# Editing a nanobody against a blue copper protein

The nanobody covered a surface made mostly of loops on a blue (type 1) copper domain-containing protein from FCB group bacteria, where acidic side chains lay among prolines and other nonpolar residues. All structures and binding outcomes here were computed, and none was tested experimentally.

Target: MKKTALILSVTLLISCGSSENNSSDINTNQNNIIESAENEKNWEEFTVGAVGNTMSEMKFDKKNITVQSGSWVRINLVNEGVDPAMLHNIVFVKYGTRKEVAKQSIEAGPDLQFVPKSSDVIAYSELADPGETVVLEFEAPEKGNYEFICTYPGHSEIMRGYFFVK

Starting nanobody: QVQLVETGGGSVQAGDSLTLSCAASERISSFSHMGWYRQVPGKEREPVAALRVSDGFTNYADSVEGRFTISRDNAKNTMYLRMSSLKPEDTAVYYCAAVRYDPGGRQLLYWGQGTQVTVSS

A model of the two together, with the target as the first chain:
Amino acid sequence: MKKTALILSVTLLISCGSSENNSSDINTNQNNIIESAENEKNWEEFTVGAVGNTMSEMKFDKKNITVQSGSWVRINLVNEGVDPAMLHNIVFVKYGTRKEVAKQSIEAGPDLQFVPKSSDVIAYSELADPGETVVLEFEAPEKGNYEFICTYPGHSEIMRGYFFVK
Amino acid sequence: QVQLVETGGGSVQAGDSLTLSCAASERISSFSHMGWYRQVPGKEREPVAALRVSDGFTNYADSVEGRFTISRDNAKNTMYLRMSSLKPEDTAVYYCAAVRYDPGGRQLLYWGQGTQVTVSS
């Protein structure tokens, strides 16, 4: 895509994500054991597009996300829009809590990036500006059905989907 | 009350450059985002360029990427759109806009009154 600023932002996120375990300070066998255990996480990775430049066109390009129990989840949320007023996040919530979390998100406001401090929120991303990619990583919750939404004001009725842990 | 005033529009030839200015009545730091939109008669207003105020991150519509540059001067409370390699299809009324939030967390969007850009062959 010609929005190579996304590539630069993703590159910076990858660099900032310096997830390289540089525990060489420990060195020796224990460092290798710790590094090996982290490398054994079962990662399931998804790219989720937030598309559209108007309230009527906006949507996630994924409606369902399914992972295995015990997996770690990586979501690359890409805001593919241009409108400076169309910000997006992706917020995973307990099943059936979408409307209440959305209401609380407005009250949480921009200082909390529209994510309430609620036990109904399982995981959440930062807000992605138009052309930005943000990365969310979390351990999958217990087996069951969940939901994901965008909690930016006015978005949750249209920008939503289901999350299944099997 | 927030006021945004665009200047710098005019008539130019295809291939020319033009810089638009958007003077804000408040400090730019009071907004979360700013941007430029344009409107051709009979069509919907469309976003052209976006600026995140906190760190200067920018994004552009595909139709203008590589030709247009959004920038700002915080000391002058002014945002700019430098338009290079102008084409007749860039003819439109250009609007600047600014975004912030009210105390209840609701989005507030402010518009300038627009400036005409006309590009002839």

Residues are numbered sequentially along each chain, without an antibody numbering scheme. The binder's three complementarity-determining loops (CDRs) and its framework all met the target. Each variant was made from the running best, initially the starting nanobody, and compared with it.

## His33→Tyr + Met34→Arg + Arg52→His

The binder variant His33→Tyr + Met34→Arg + Arg52→His was predicted to impair binding severely, and no reliable complex emerged. His33 in CDR1 had lain against target Leu87 and hydrogen-bonded to Asp129, while Arg52 in CDR2 had formed salt bridges with target Asp129 and Glu132. Met34 had only grazed target Pro84. Disturbing the acidic patch's partners was a plausible cause, though the edits could not be separated.

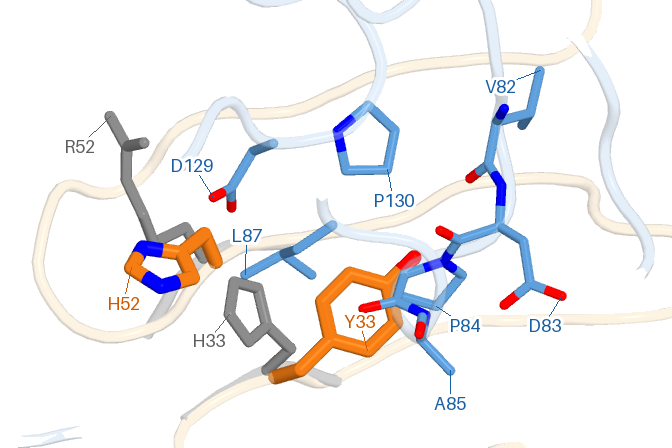
His33→Tyr and Arg52→His, overlaid on the earlier pose near Leu87 and Asp129, with old side chains gray, new ones orange and target residues blue. The close-ups each come from a single predicted structure, whose polar contacts are dashed; the text follows the consensus of the predictions, so the two can differ.

## Arg52→Gln + Phe57→Ile + Gly105→Val

Arg52→Gln + Phe57→Ile + Gly105→Val was far inferior by the score and could not be placed with confidence. Glutamine lacked arginine's charge, and isoleucine lacked the CDR2 ring that had covered target Asp129, Gly131 and Glu132. Gly105 in CDR3 had made only glancing contacts, so valine's effect was unclear.

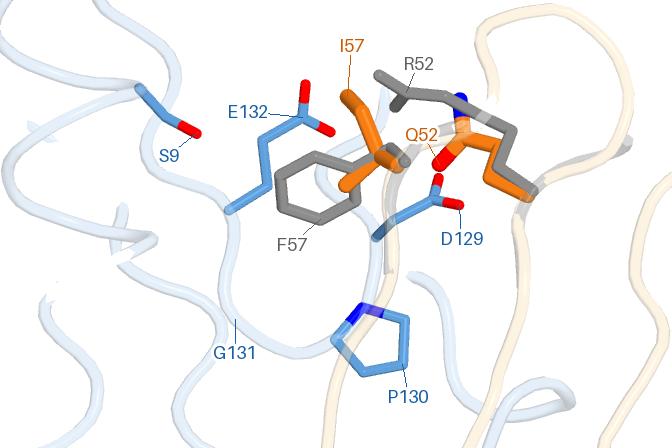
Phe57→Ile and Arg52→Gln, overlaid on the earlier pose near target Asp129 and Glu132.

## His33→Gln

His33→Gln alone greatly underperformed in silico, leaving the binding mode uncertain. Glutamine can also donate hydrogen bonds, so the result suggested that histidine's ring mattered, fitting against target Leu87 while reaching Asp129.

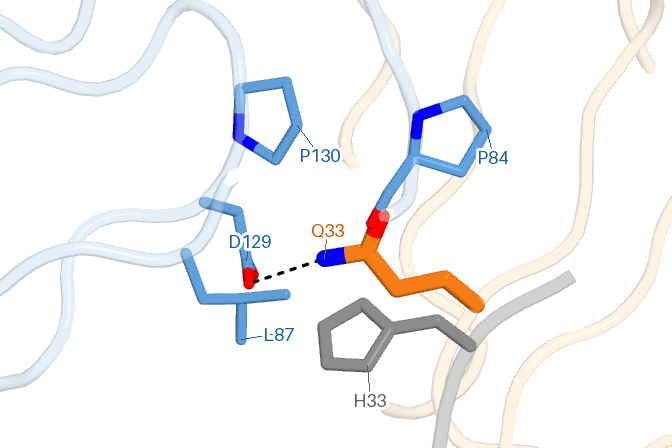
His33→Gln beside target Leu87 and Asp129.

## Gly35→Met

With Gly35→Met, the modelled interface deteriorated sharply and no dependable pose remained. This CDR1 glycine had just brushed target Pro84, and there was probably no room for a long side chain.

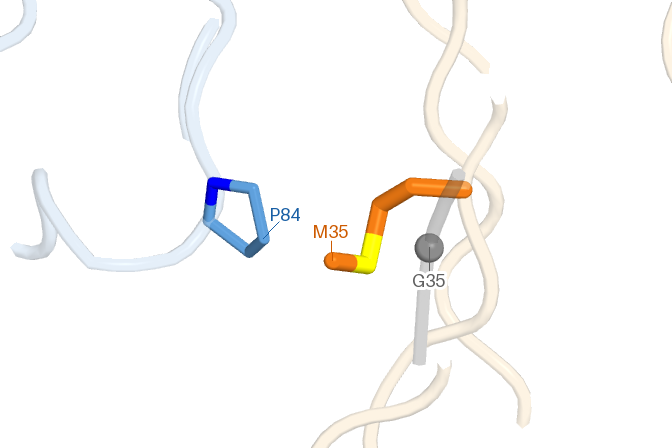
Gly35→Met beside target Pro84.

## Met34→Tyr + Val99→Met + Gly104→Met

Met34→Tyr + Val99→Met + Gly104→Met was expected to be a weaker binder. In CDR3, Met99 added target Pro84 to valine's contact with Ala85, and Met104, like glycine, only skimmed target Ile106. Tyr34 made no consistent contact, and framework Ala61 left target Val82. The added bulk brought no net benefit, but no single edit could be blamed.

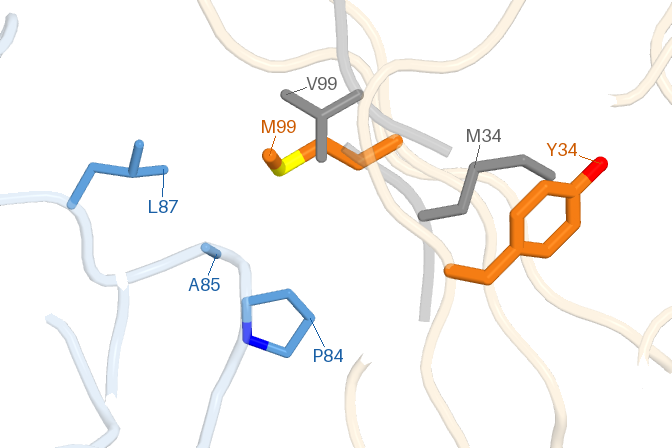
Val99→Met and Met34→Tyr near target Pro84, Ala85 and Leu87.

## Arg52→Leu + Phe57→Met + Val99→Ile

Arg52→Leu + Phe57→Met + Val99→Ile underperformed badly in silico, with no trustworthy pose. Leucine could not form salt bridges with target Asp129 and Glu132, and methionine replaced a flat ring with a flexible chain. Either might have outweighed the modest enlargement beside target Ala85.

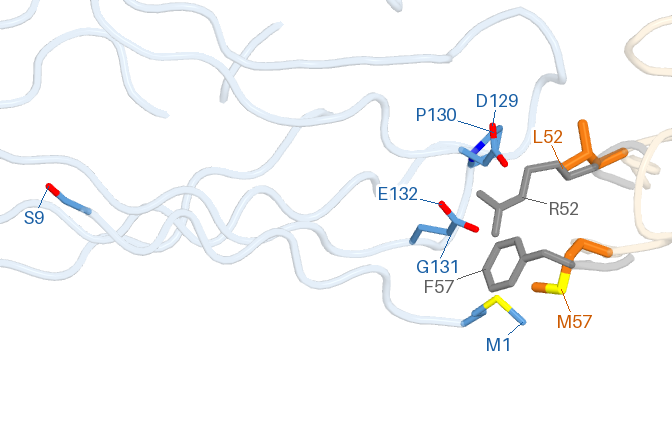
Phe57→Met and Arg52→Leu near target Asp129 and Glu132.

## Arg52→Leu + Phe57→Ser + Tyr101→Trp

For Arg52→Leu + Phe57→Ser + Tyr101→Trp, predicted binding was much weaker and the complex was again unresolved. Tyr101 in CDR3 had rested against target Pro110, Phe114 and Tyr152, hydrogen-bonding to the last. Tryptophan was larger and lacked the hydroxyl, but the accompanying CDR2 edits obscured its effect.

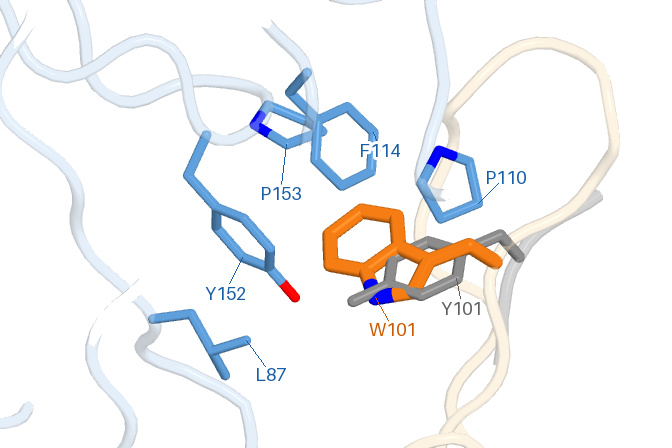
Tyr101→Trp, overlaid on the earlier pose near target Pro110, Phe114 and Tyr152.

## Val99→Leu

Val99→Leu left the score essentially unchanged. Leucine traded valine's packing on target Ala85 for light touches on Pro84, Ala85, Leu87 and Tyr152. Elsewhere, binder Phe57 reached target Lys3, and binder Glu65 hydrogen-bonded to the target's Met1 backbone. These shifts offered no clear advantage, so valine stayed.

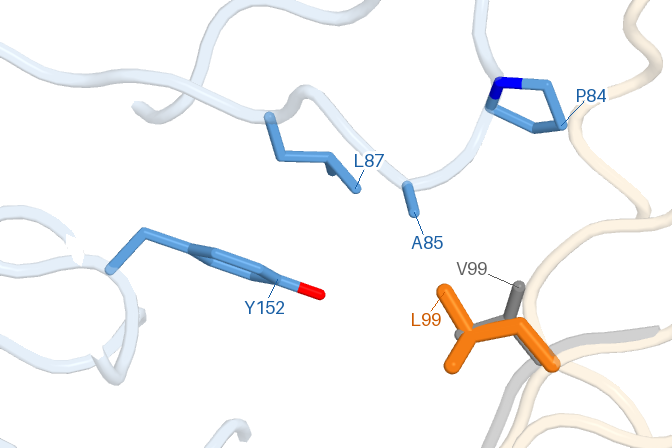
Val99→Leu among target Pro84, Ala85, Leu87 and Tyr152.

## Tyr101→Ile

Tyr101→Ile was markedly inferior by the score. Isoleucine lost the hydrogen bond to target Tyr152 and the packing on Pro110, and only grazed Leu87, Phe114 and Tyr152. Binder Val99 also lost its packing on target Ala85, although His33 gained Pro84. Hydrophobicity alone apparently could not replace tyrosine's reach and hydroxyl.

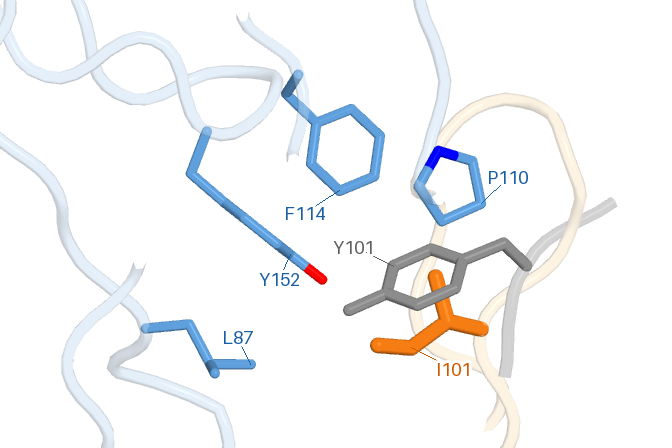
Tyr101→Ile near target Pro110, Phe114 and Tyr152.

## Gly35→Phe + Arg52→Met + Tyr101→Asp

Gly35→Phe + Arg52→Met + Tyr101→Asp was expected to be a far weaker binder and gave no credible pose. It added bulk near target Pro84, removed the charge facing Asp129 and Glu132, and put a carboxylate where a ring had met a largely nonpolar patch. Any of these could have contributed.

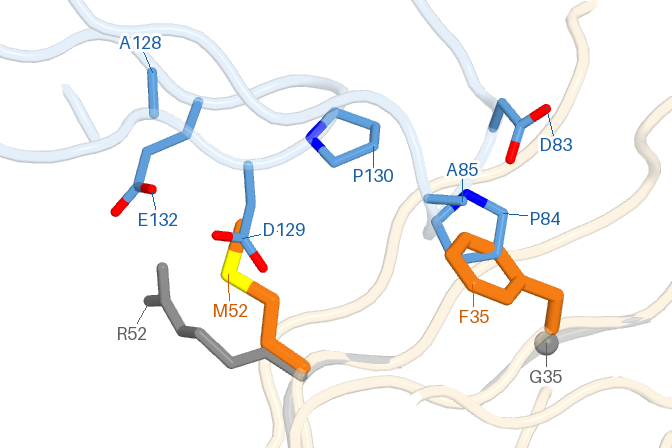
Arg52→Met and Gly35→Phe, overlaid on the earlier pose near target Pro84, Asp129 and Glu132.

## Phe57→Leu

Phe57→Leu was predicted to impair binding greatly, and the model found no convincing placement. Leucine kept the nonpolar character, so the broad aromatic face probably mattered for covering target Asp129, Gly131 and Glu132. The starting nanobody remained the running best.

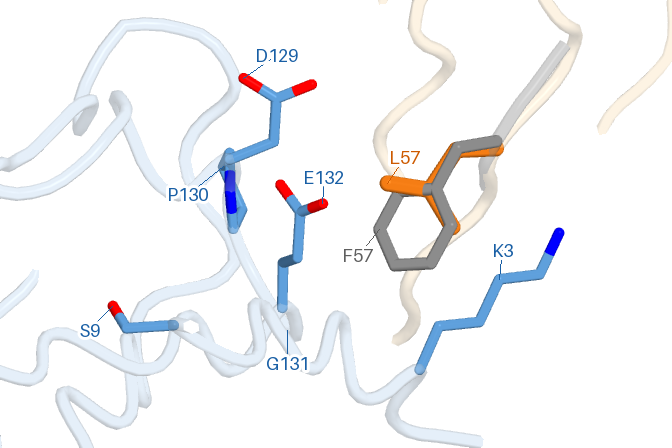
Phe57→Leu beside target Asp129, Gly131 and Glu132.

## Gly105→Asn

With Gly105→Asn, the modelled interface improved. Glycine had merely skirted target Ile106, Gly109, Pro110, Phe114 and Pro153. Asparagine packed against Ile106, Gly109 and Pro110 and hydrogen-bonded to the Ile106 backbone. Its small amide seemed well suited to the exposed backbone at this helix end, and the variant became the running best.

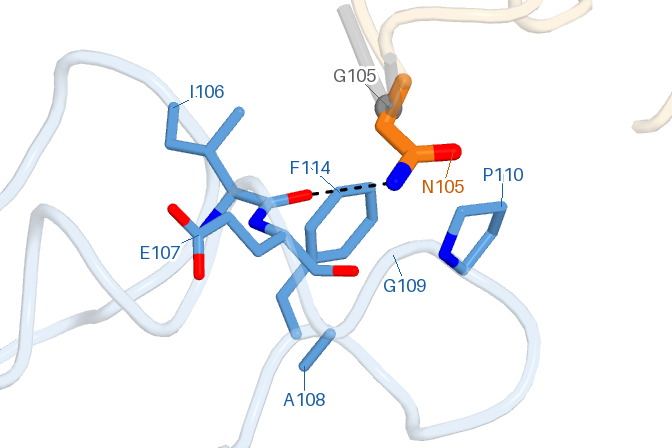
Gly105→Asn beside target Ile106, Gly109 and Pro110.

## Arg100→Ala + Arg106→Leu + Gln107→Pro

The CDR3 variant Arg100→Ala + Arg106→Leu + Gln107→Pro outperformed the running best in silico. Binder Leu106 packed against target Ile106, which arginine had hardly reached. Pro107 gave up glutamine's hydrogen bonds to target Tyr152 and the Ala85 backbone, and lay against Tyr152 and Pro153. Neither residue at binder position 100 made steady contact. Nonpolar packing and a stiffer loop might explain the gain, though no edit was isolated. All three were carried forward with Asn105.

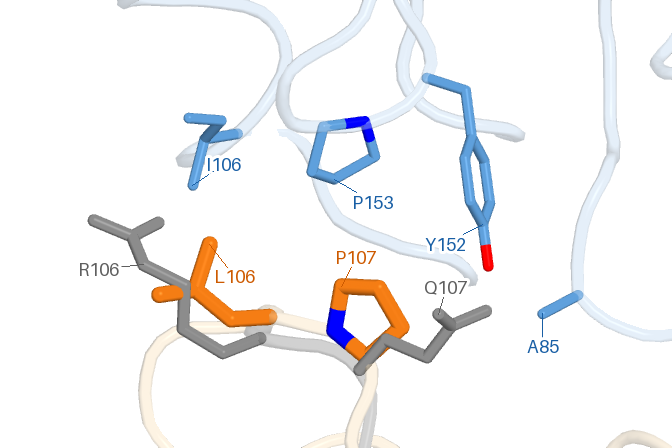
Gln107→Pro and Arg106→Leu near target Ile106, Tyr152 and Pro153.

## Arg52→Met

Arg52→Met on its own caused a steep deterioration of the modelled interface, leaving no reliable pose. Methionine kept a long side chain but could not pair with target Asp129 and Glu132. This pointed to arginine's charged tip as the key feature, consistent with every earlier variant that replaced it.

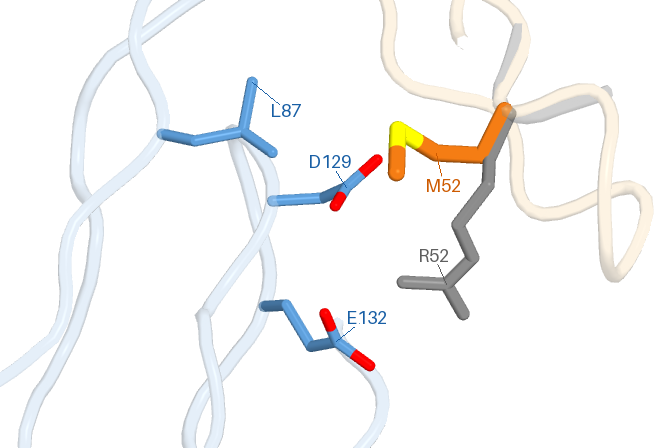
Arg52→Met, overlaid on the earlier pose near target Asp129 and Glu132.

## Gly35→Ser + Tyr101→Phe + Asn105→Asp

Gly35→Ser + Tyr101→Phe + Asn105→Asp fell far below the running best by the score. Ser35 packed against target Pro84, but Phe101 kept only Pro110 and Phe114, losing Tyr152. Asp105 lost the hydrogen bonds that asparagine by then made to the backbone of target Ile106 and Glu107. Binder Pro47 and Val99 also lost packing on target Asn53 and Ala85, respectively. Removing hydrogen-bond donors was a likely cause, although the edits were confounded.

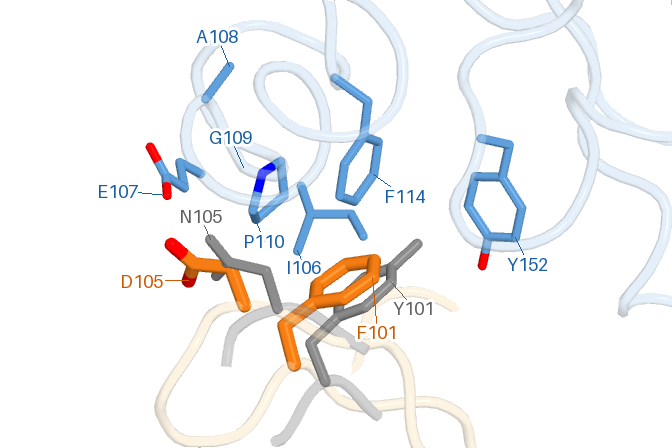
Asn105→Asp and Tyr101→Phe near target Ile106, Glu107 and Tyr152.

## Phe57→Arg

Phe57→Arg was expected to make a much weaker binder. Arginine formed a salt bridge with target Glu132 and a hydrogen bond to the Pro130 backbone, but lost the ring's packing on Lys3 and Asp129. Farther away, binder Leu106 gained target Pro153, while Asn105 lost its hold on target Ile106 and Gly109. The whole nanobody may have shifted, at a cost the new salt bridge did not repay.

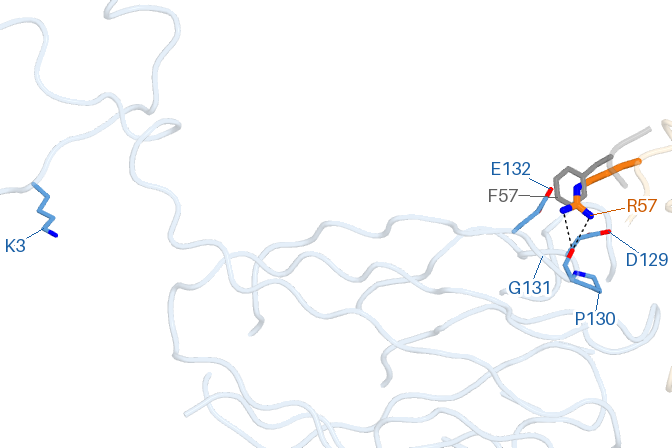
Phe57→Arg near target Lys3, Asp129, Pro130 and Glu132.

## The resulting design

The best design carried Arg100→Ala + Gly105→Asn + Arg106→Leu + Gln107→Pro, all in CDR3. It was far superior to the starting nanobody by the score, and its interface was predicted with confidence.

Final nanobody: QVQLVETGGGSVQAGDSLTLSCAASERISSFSHMGWYRQVPGKEREPVAALRVSDGFTNYADSVEGRFTISRDNAKNTMYLRMSSLKPEDTAVYYCAAVAYDPGNLPLLYWGQGTQVTVSS

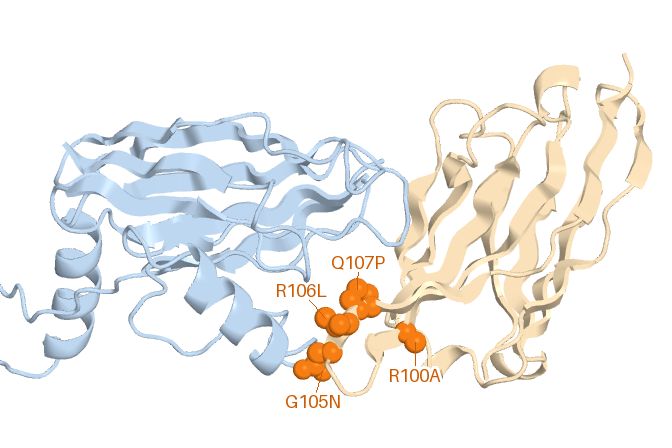
The final complex, with the target pale blue, the binder pale orange and side chains that differ from the start as orange spheres.

## What the predictions favored

At target Asp129 and Glu132, the predictions favored binder His33 as a hydrogen-bonding ring, Arg52 as a positive partner and Phe57 as an aromatic cover. Target Pro110, Phe114 and Tyr152 suited the ring and hydroxyl of binder Tyr101. Framework Tyr37, Pro47 and the CDR2 residues Ala50 and Asn59 held the target's Gly81–Pro84 loop, but were never varied.

The predicted gains came where CDR3 had fitted loosely: a neutral amide at binder position 105 for the target backbone and, as part of a joint edit, nonpolar residues at 106 and 107 against target Ile106, Tyr152 and Pro153. Binder position 99 tolerated valine or leucine. The models argued against bulk at binder position 35, removing the charge at 52, and replacing the rings at 33, 57 or 101, even when a replacement brought a new salt bridge.